Engineer: This site mixes charged side chains with exposed leucines and isoleucines along a strand, so a binder has to satisfy backbone, charge and greasy surface together. The target is dihydrofolate reductase from Candidatus Legionella polyplacis.

Target sequence: MIAVVDKRGALGKNNSLLCYLPDDLKIFKRVTMGLPVIMGRNTFISIGEKPLVGRLNLVLSNRNFNFYKSKYEKNNVKILSSLEDTLNVVKDYKESVVIGGAMVYRKFFPFVSKIYLTVIHNIFKADVYFPKFNINNWKISRKILKLKDDFNPFDFTFYCYVKR

Starting minibinder, 83 residues: DINAEMDALARRILRALRRVVRRKLGKPLKPEMTAEHQEGGIWSVTVNFYDGDRVVETYSFRVRARDDRVELLFPPELAELLR

Predicted structure:
């Protein structure tokens, strides 16, 4: 599972990301490349309705399933309607990554063993939040500190949480 | 908490290294600090300084974060830079 949050666990506002962090996007690409990525319909729209290159894109859609399947399904994009169908697809892979949004994070949380979490060193106005989790059930195996610069408006820390 | 103390120590070291690199190379370079947990609360920390996409300076040290203590575990060259 991979996400970008603020200091309070906020994911976004009005279906928009909190801010643009090109250095975090490089980390995201590095972590996810070559793996199946699991996302909701709103997340697929937010990335421009184009699949992430080099990855199998698994898009969950309950409403308008047949429409989205007919419009977007191709070699690297599969439209799915349930958690069970998604688990059946990814069972053939050593690892897969949930990339959002909030409903998909909540739905898949019981099945994850690793959380990649970028924490932006700021607080934003937001209406959507990452699932709260008991940090005592997780250990931090890696941290990456990136400082703000001309292209990255905030400091951030990338965490790798591994289930105890 | 112990993780916050470890982060504070690491940030102090990062600030010192940025000054050293700026003085040595004559320009500010982009740092990346990576910490990986080993065993027993020992963390391996690497600070890479980038010029564009190339790493031009690297510093490594270890931190023990255990029993409400955070301490730097060498190396000697890093301890010299922090004096």
């Amino acid at each position: 599972m991979i996400a970008v949050v603020d200091k309070r666990g906020a994911l976004g506002k009005n279906n928009s990301l909190l801010c643009y962090l090109p250095d975090d996007l490089k980390i995201f690409k590095r972590v996810t490349m070559g793996l199946p990525v699991i996302m909701g319909r709103n997340t697929f729209i937010s990335i421009g309705e184009k699949p992430l290159v080099g990855r199998l894109n698994l898009v969950l859609s309950n409403r308008n399933f047949n429409f989205y399947k007919s419009k977007y399904e191709k070699n690297n994009v599969k439209i799915l309607s349930s958690l069970e169908d998604t688990l059946n697809v990814v069972k053939d892979y050593k690892e897969s990554v949930v990339i959002g949004g909030a409903m998909v994070y909540r739905k898949f949380f019981p099945f994850v063993s690793k959380i990649y979490l970028t924490v932006i060193h700021n607080i934003f106005k937001a209406d959507v939040y990452f699932p709260k989790f008991n940090i005592n059930n997780w250990k931090i195996s890696r941290k990456i500190l990136k400082l703000k610069d001309d292209f990255n408006p905030f400091d951030f820390t990338f965490y790798c949480y591994v289930k105890r | 908490d112990i993780n916050a103390e470890m982060d504070a120590l690491a940030r102090r070291i990062l600030r010192a290294l940025r000054r050293v690199v700026r003085r040595k190379l004559g320009k500010p370079l982009k740092p990346e600090m990576t910490a990986e947990h080993q065993e027993g609360g020992i963390w391996s920390v690497t600070v890479n300084f980038y010029d564009g996409d190339r790493v031009v300076e690297t510093y490594s040290f270890r931190v023990r974060a255990r029993d409400d203590r955070v301490e730097l575990l060498f190396p000697p060259e890093l301890a010299e830079l922090l004096r």

Analyst: All structures and binding effects here are computed estimates, untested by experiment. Mutations are in the binder, and each candidate is compared with the best design so far.

Engineer: In the first helix, D7 forms a salt bridge with target K143; in the first strand, T34 lies against target R142 and I144. Would D7Y/T34E tighten or loosen the grip?

Analyst: Loosen it, the prediction says. Y7 reaches target H121, L145 and D155, and E34 pairs with target R142. Those gains may not repay losing the K143 bridge and binder R11's contacts.

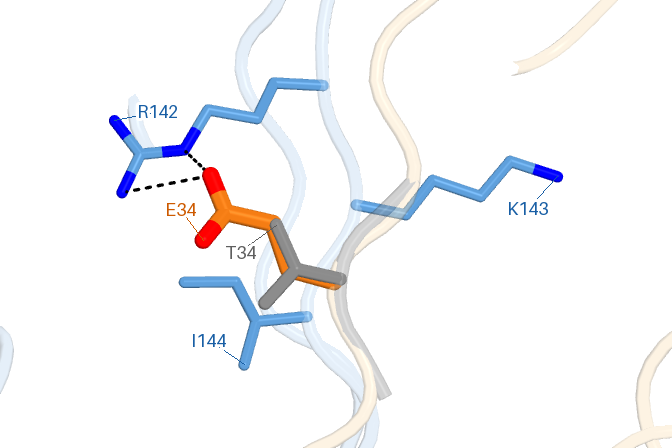
T34E beside target R142, K143 and I144, with the old side chain gray, the new one orange and target residues blue. These views use one predicted model apiece and draw its polar contacts as dashes; the description keeps to bonds found in a majority of the models.

Engineer: Helix residue N3 only grazes target I140 and K143, while strand residue E32 touches target I144 and pairs with K146. Might N3L/E32N bind more poorly?

Analyst: Yes, much poorer binding is expected, with no reliable docked arrangement. Removing the charge opposite target K146 could contribute, but the two mutations can't be separated.

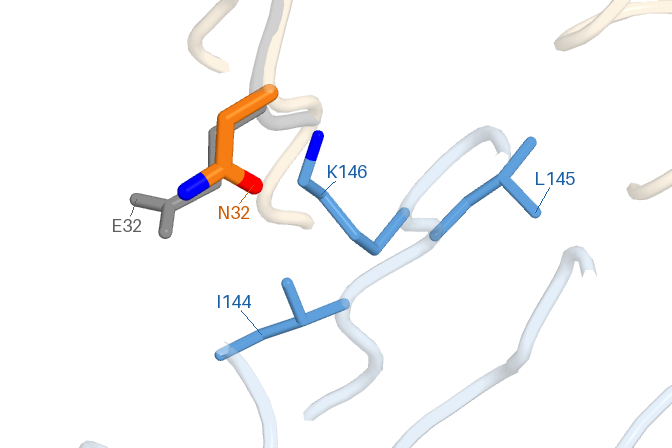
E32N with target I144, L145 and K146.

Engineer: Strand residue H37 rests on target S141, and their backbones hydrogen-bond. Would dropping H37Y from the panel mean missing a better binder?

Analyst: Yes, keep it; it is predicted to bind better and becomes the best design so far. Unchanged contacts leave the gain unexplained, though tyrosine generally suits strands.

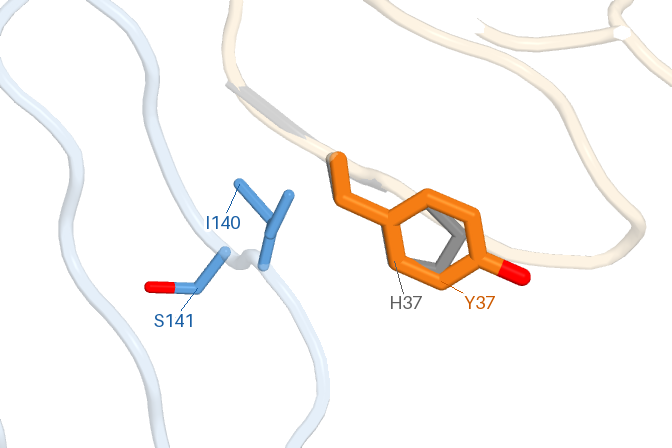
H37Y with target I140 and S141.

Engineer: Helix residue L14 sits against target L147. Statement: L14W would impair recognition. True?

Analyst: True, and severely, as modeled. W14 still meets target L147, but binder R11 loses target L145. The bulky ring probably disturbs the helix's fit.

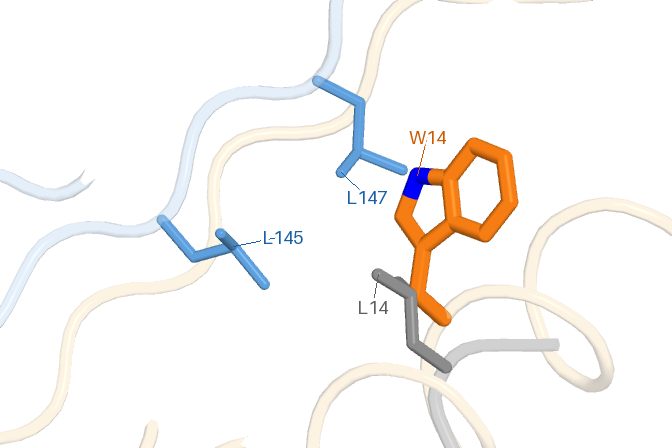
L14W with target L145 and L147.

Engineer: Strand residue M33 hydrogen-bonds to target L145, backbone to backbone. Your verdict on M33P: tighter, looser or the same?

Analyst: Far looser, by prediction. P33 touches target L145 and keeps a backbone bond, but binder R11 and W43 lose contacts. Proline lacks an amide hydrogen and likely distorts the strand pairing.

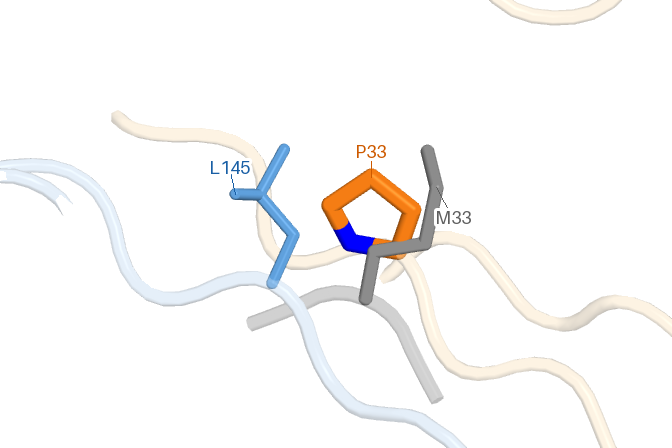
M33P with target L145.

Engineer: Strand residue K30 pairs with target D23 and D149 but sits near K146, E32's partner. Would K30Y/E32Y strengthen or weaken the hold?

Analyst: It should weaken it. Y30 hydrogen-bonds to target D150 and Y32 to target D23, and both rings find packing, but that apparently cannot replace the salt bridges.

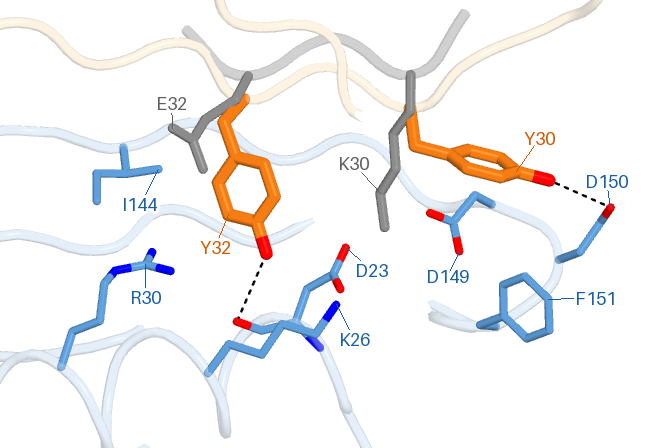
K30Y/E32Y with target D23, K26, R30, I144, D149, D150 and F151.

Engineer: Helix residue R11 hydrogen-bonds to target H121 and leans on L145; E32 pairs with target K146. Might R11H/E32R be a poorer binder?

Analyst: Yes, far poorer in the model. H11 loses the hydrogen bond, R32 puts positive charge beside target K146, and binder T34 loses its contacts. Repulsion is plausible, though not isolated.

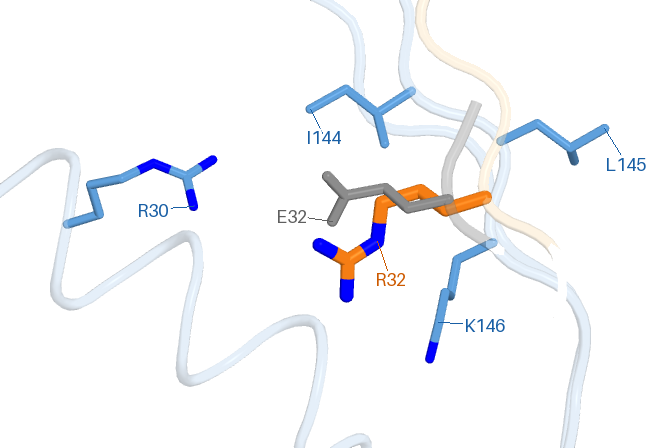
E32R with target R30, I144, L145 and K146.

Engineer: I'm tempted to skip E32P, which replaces that glutamate against target I144 and K146. Would I miss an improvement?

Analyst: No, drop it; predicted binding falls sharply, and no dependable pose emerges. Proline removes the charge and probably disrupts the strand too.

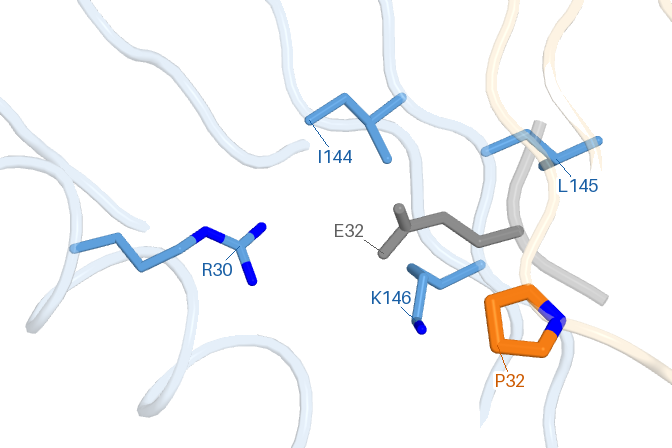
E32P laid onto the earlier design's pose, with target R30, I144, L145 and K146.

Engineer: M33's contact with target L145 is through its backbone. Is it true that M33A would hurt recognition?

Analyst: True, recognition is expected to suffer. The backbone bond survives, so the contacts offer little explanation. Methionine's side chain may support the binder's own packing.

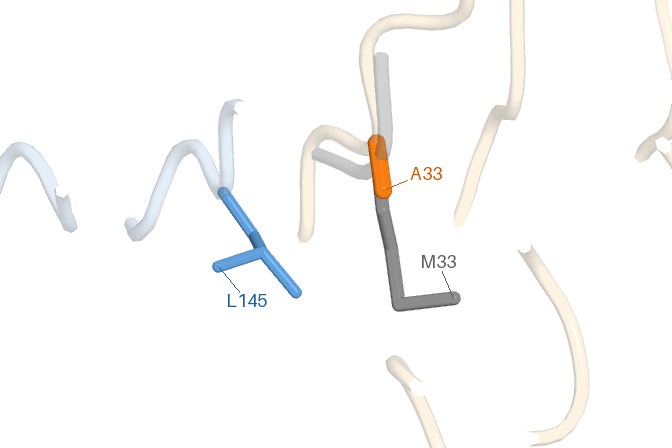
M33A with target L145.

Engineer: D7 pairs with target K143, and L14 touches target L147. What's the verdict on D7Y/L14P?

Analyst: Much looser, as computed. The binder docks differently: Y7 meets target H121, L147 and D155, while P14 makes no lasting contact. Proline may bend the helix, and the salt bridge also disappears.

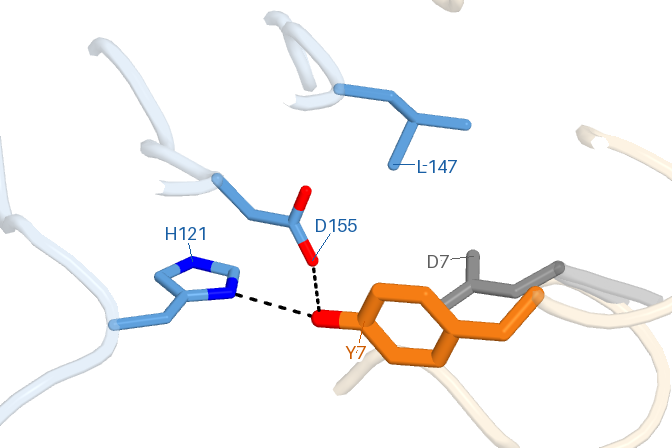
D7Y with target H121, L147 and D155, the old binder laid onto the new pose.

Engineer: K30 pairs with target D23 and D149, and strand residue E36 lies against target R142. Would K30E/E36D tighten or loosen the grip?

Analyst: Neither, by prediction, so it isn't carried forward. E30 gives up its bridges and faces like-charged target D149, while D36 pairs with target R142. The effects may cancel, or both may be small.

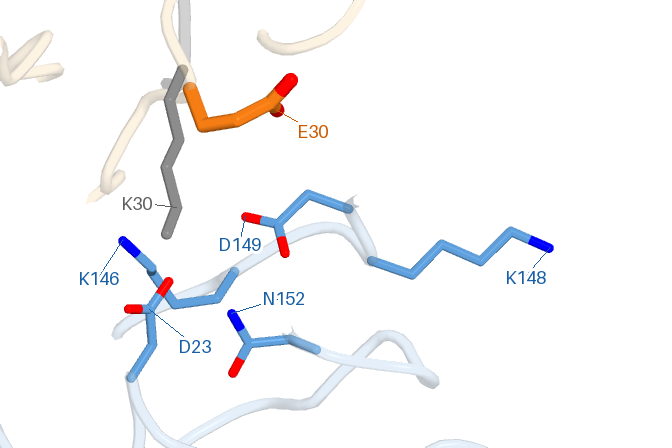
K30E with target D23, K146, K148, D149 and N152.

Engineer: E32 pairs with target K146, and strand residue A35 hydrogen-bonds to the backbone of target K143. Should we expect poorer binding from E32K/A35P?

Analyst: Yes, far poorer binding is expected, with no trustworthy pose. Lysine could repel target K146, and proline could break the strand pairing; either might suffice.

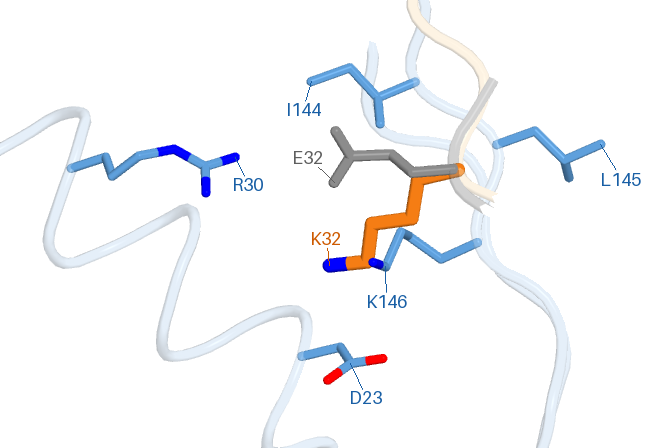
E32K laid onto the earlier design's pose, with target D23, R30, I144, L145 and K146.

Engineer: Would leaving out A35V, at that same backbone link to target K143, cost me a better binder?

Analyst: No, leave it out; modeled binding declines steeply. The backbone bond remains, but W43, on the binder's second strand, loses target K143. Branched valine may crowd a space suited to alanine.

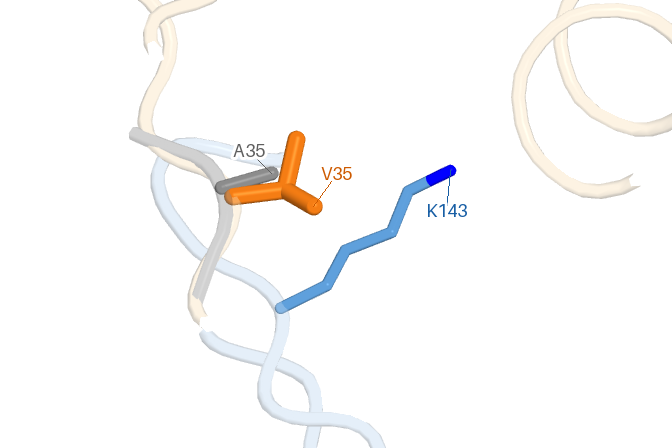
A35V with target K143.

Engineer: R11 touches target H121 and L145, and E36 touches target R142. Statement: R11Y/E36D would impair recognition. True?

Analyst: Not true; recognition is predicted to improve, making this the best design so far. Y11 covers target H121, L145, L147 and D155, hydrogen-bonding to H121 and D155, while D36 bridges to target R142. The ring's broad packing plausibly helps, but neither mutation is tried alone.

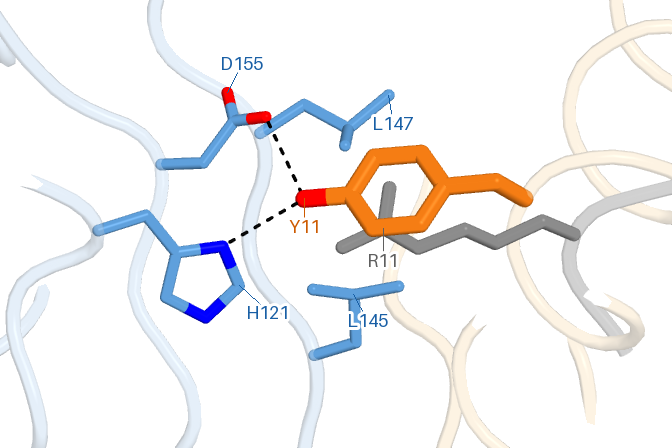
R11Y with target H121, L145, L147 and D155.

Engineer: Y11 has those hydrogen bonds, and T34 still rests on target R142 and I144. Tighter, looser or the same for Y11F/T34I?

Analyst: Much tighter in the prediction, so both carry forward. F11 keeps the packing without the hydrogen bonds, and I34 keeps threonine's neighbors. Binder R15 gains a bridge to target D155, and binder D7 hydrogen-bonds to target Y159. Removing the hydroxyl may free D155, and isoleucine may suit target I144 better; the credit can't be divided.

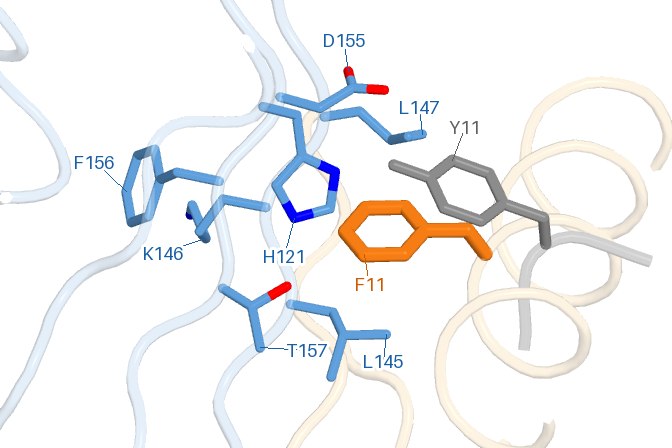
Y11F with target H121, L145, K146, L147, D155, F156 and T157.

Engineer: N3 now hydrogen-bonds to target K143, and M33 both bonds to and packs against target L145. Would N3R/M33K firm up or loosen the grip?

Analyst: Loosen it greatly, the model suggests. R3 has no stable contact. K33 still meets target L145, but binder F11 loses target H121 and L145. Charge beside that greasy patch may unsettle it, though N3R could contribute.

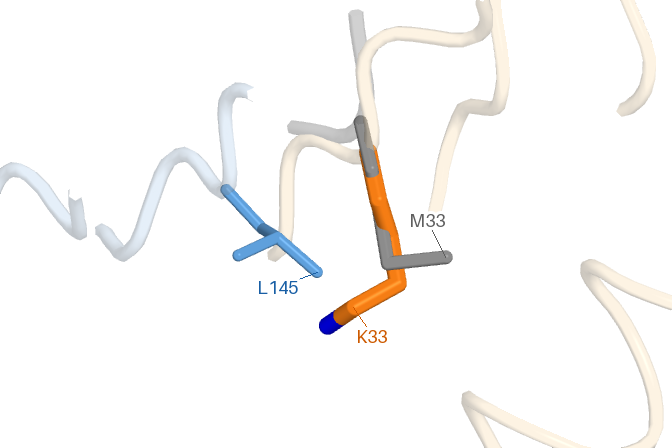
M33K with target L145.

Engineer: Which design comes out best overall?

Analyst: The one carrying R11F/T34I/E36D/H37Y, predicted to bind far better than the start, with a confidently modeled interface.

Final sequence: DINAEMDALAFRILRALRRVVRRKLGKPLKPEMIADYQEGGIWSVTVNFYDGDRVVETYSFRVRARDDRVELLFPPELAELLR

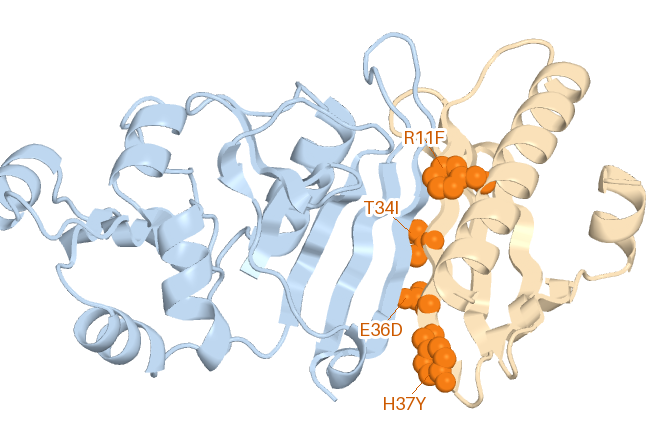
The whole final complex, target pale blue and binder pale orange, with side chains that differ from the start as orange spheres.

Engineer: What does this target want from a binder?

Analyst: The predictions favor a strand pairing through binder positions 33, 35 and 37 with target L145, K143 and S141, using methionine, small alanine and tyrosine respectively. They favor hydrophobic F11 and L14 over target L145 and L147, with I34 against target I144. Acidic D7, E32 and D36 complement target K143, K146 and R142, while binder R15 meets target D155. Several of these preferences rest on paired mutations. The models argue against proline in the contacting strand or helix, extra bulk at binder positions 14 and 35, positive charge at 32 or 33, and trading salt bridges for tyrosine contacts.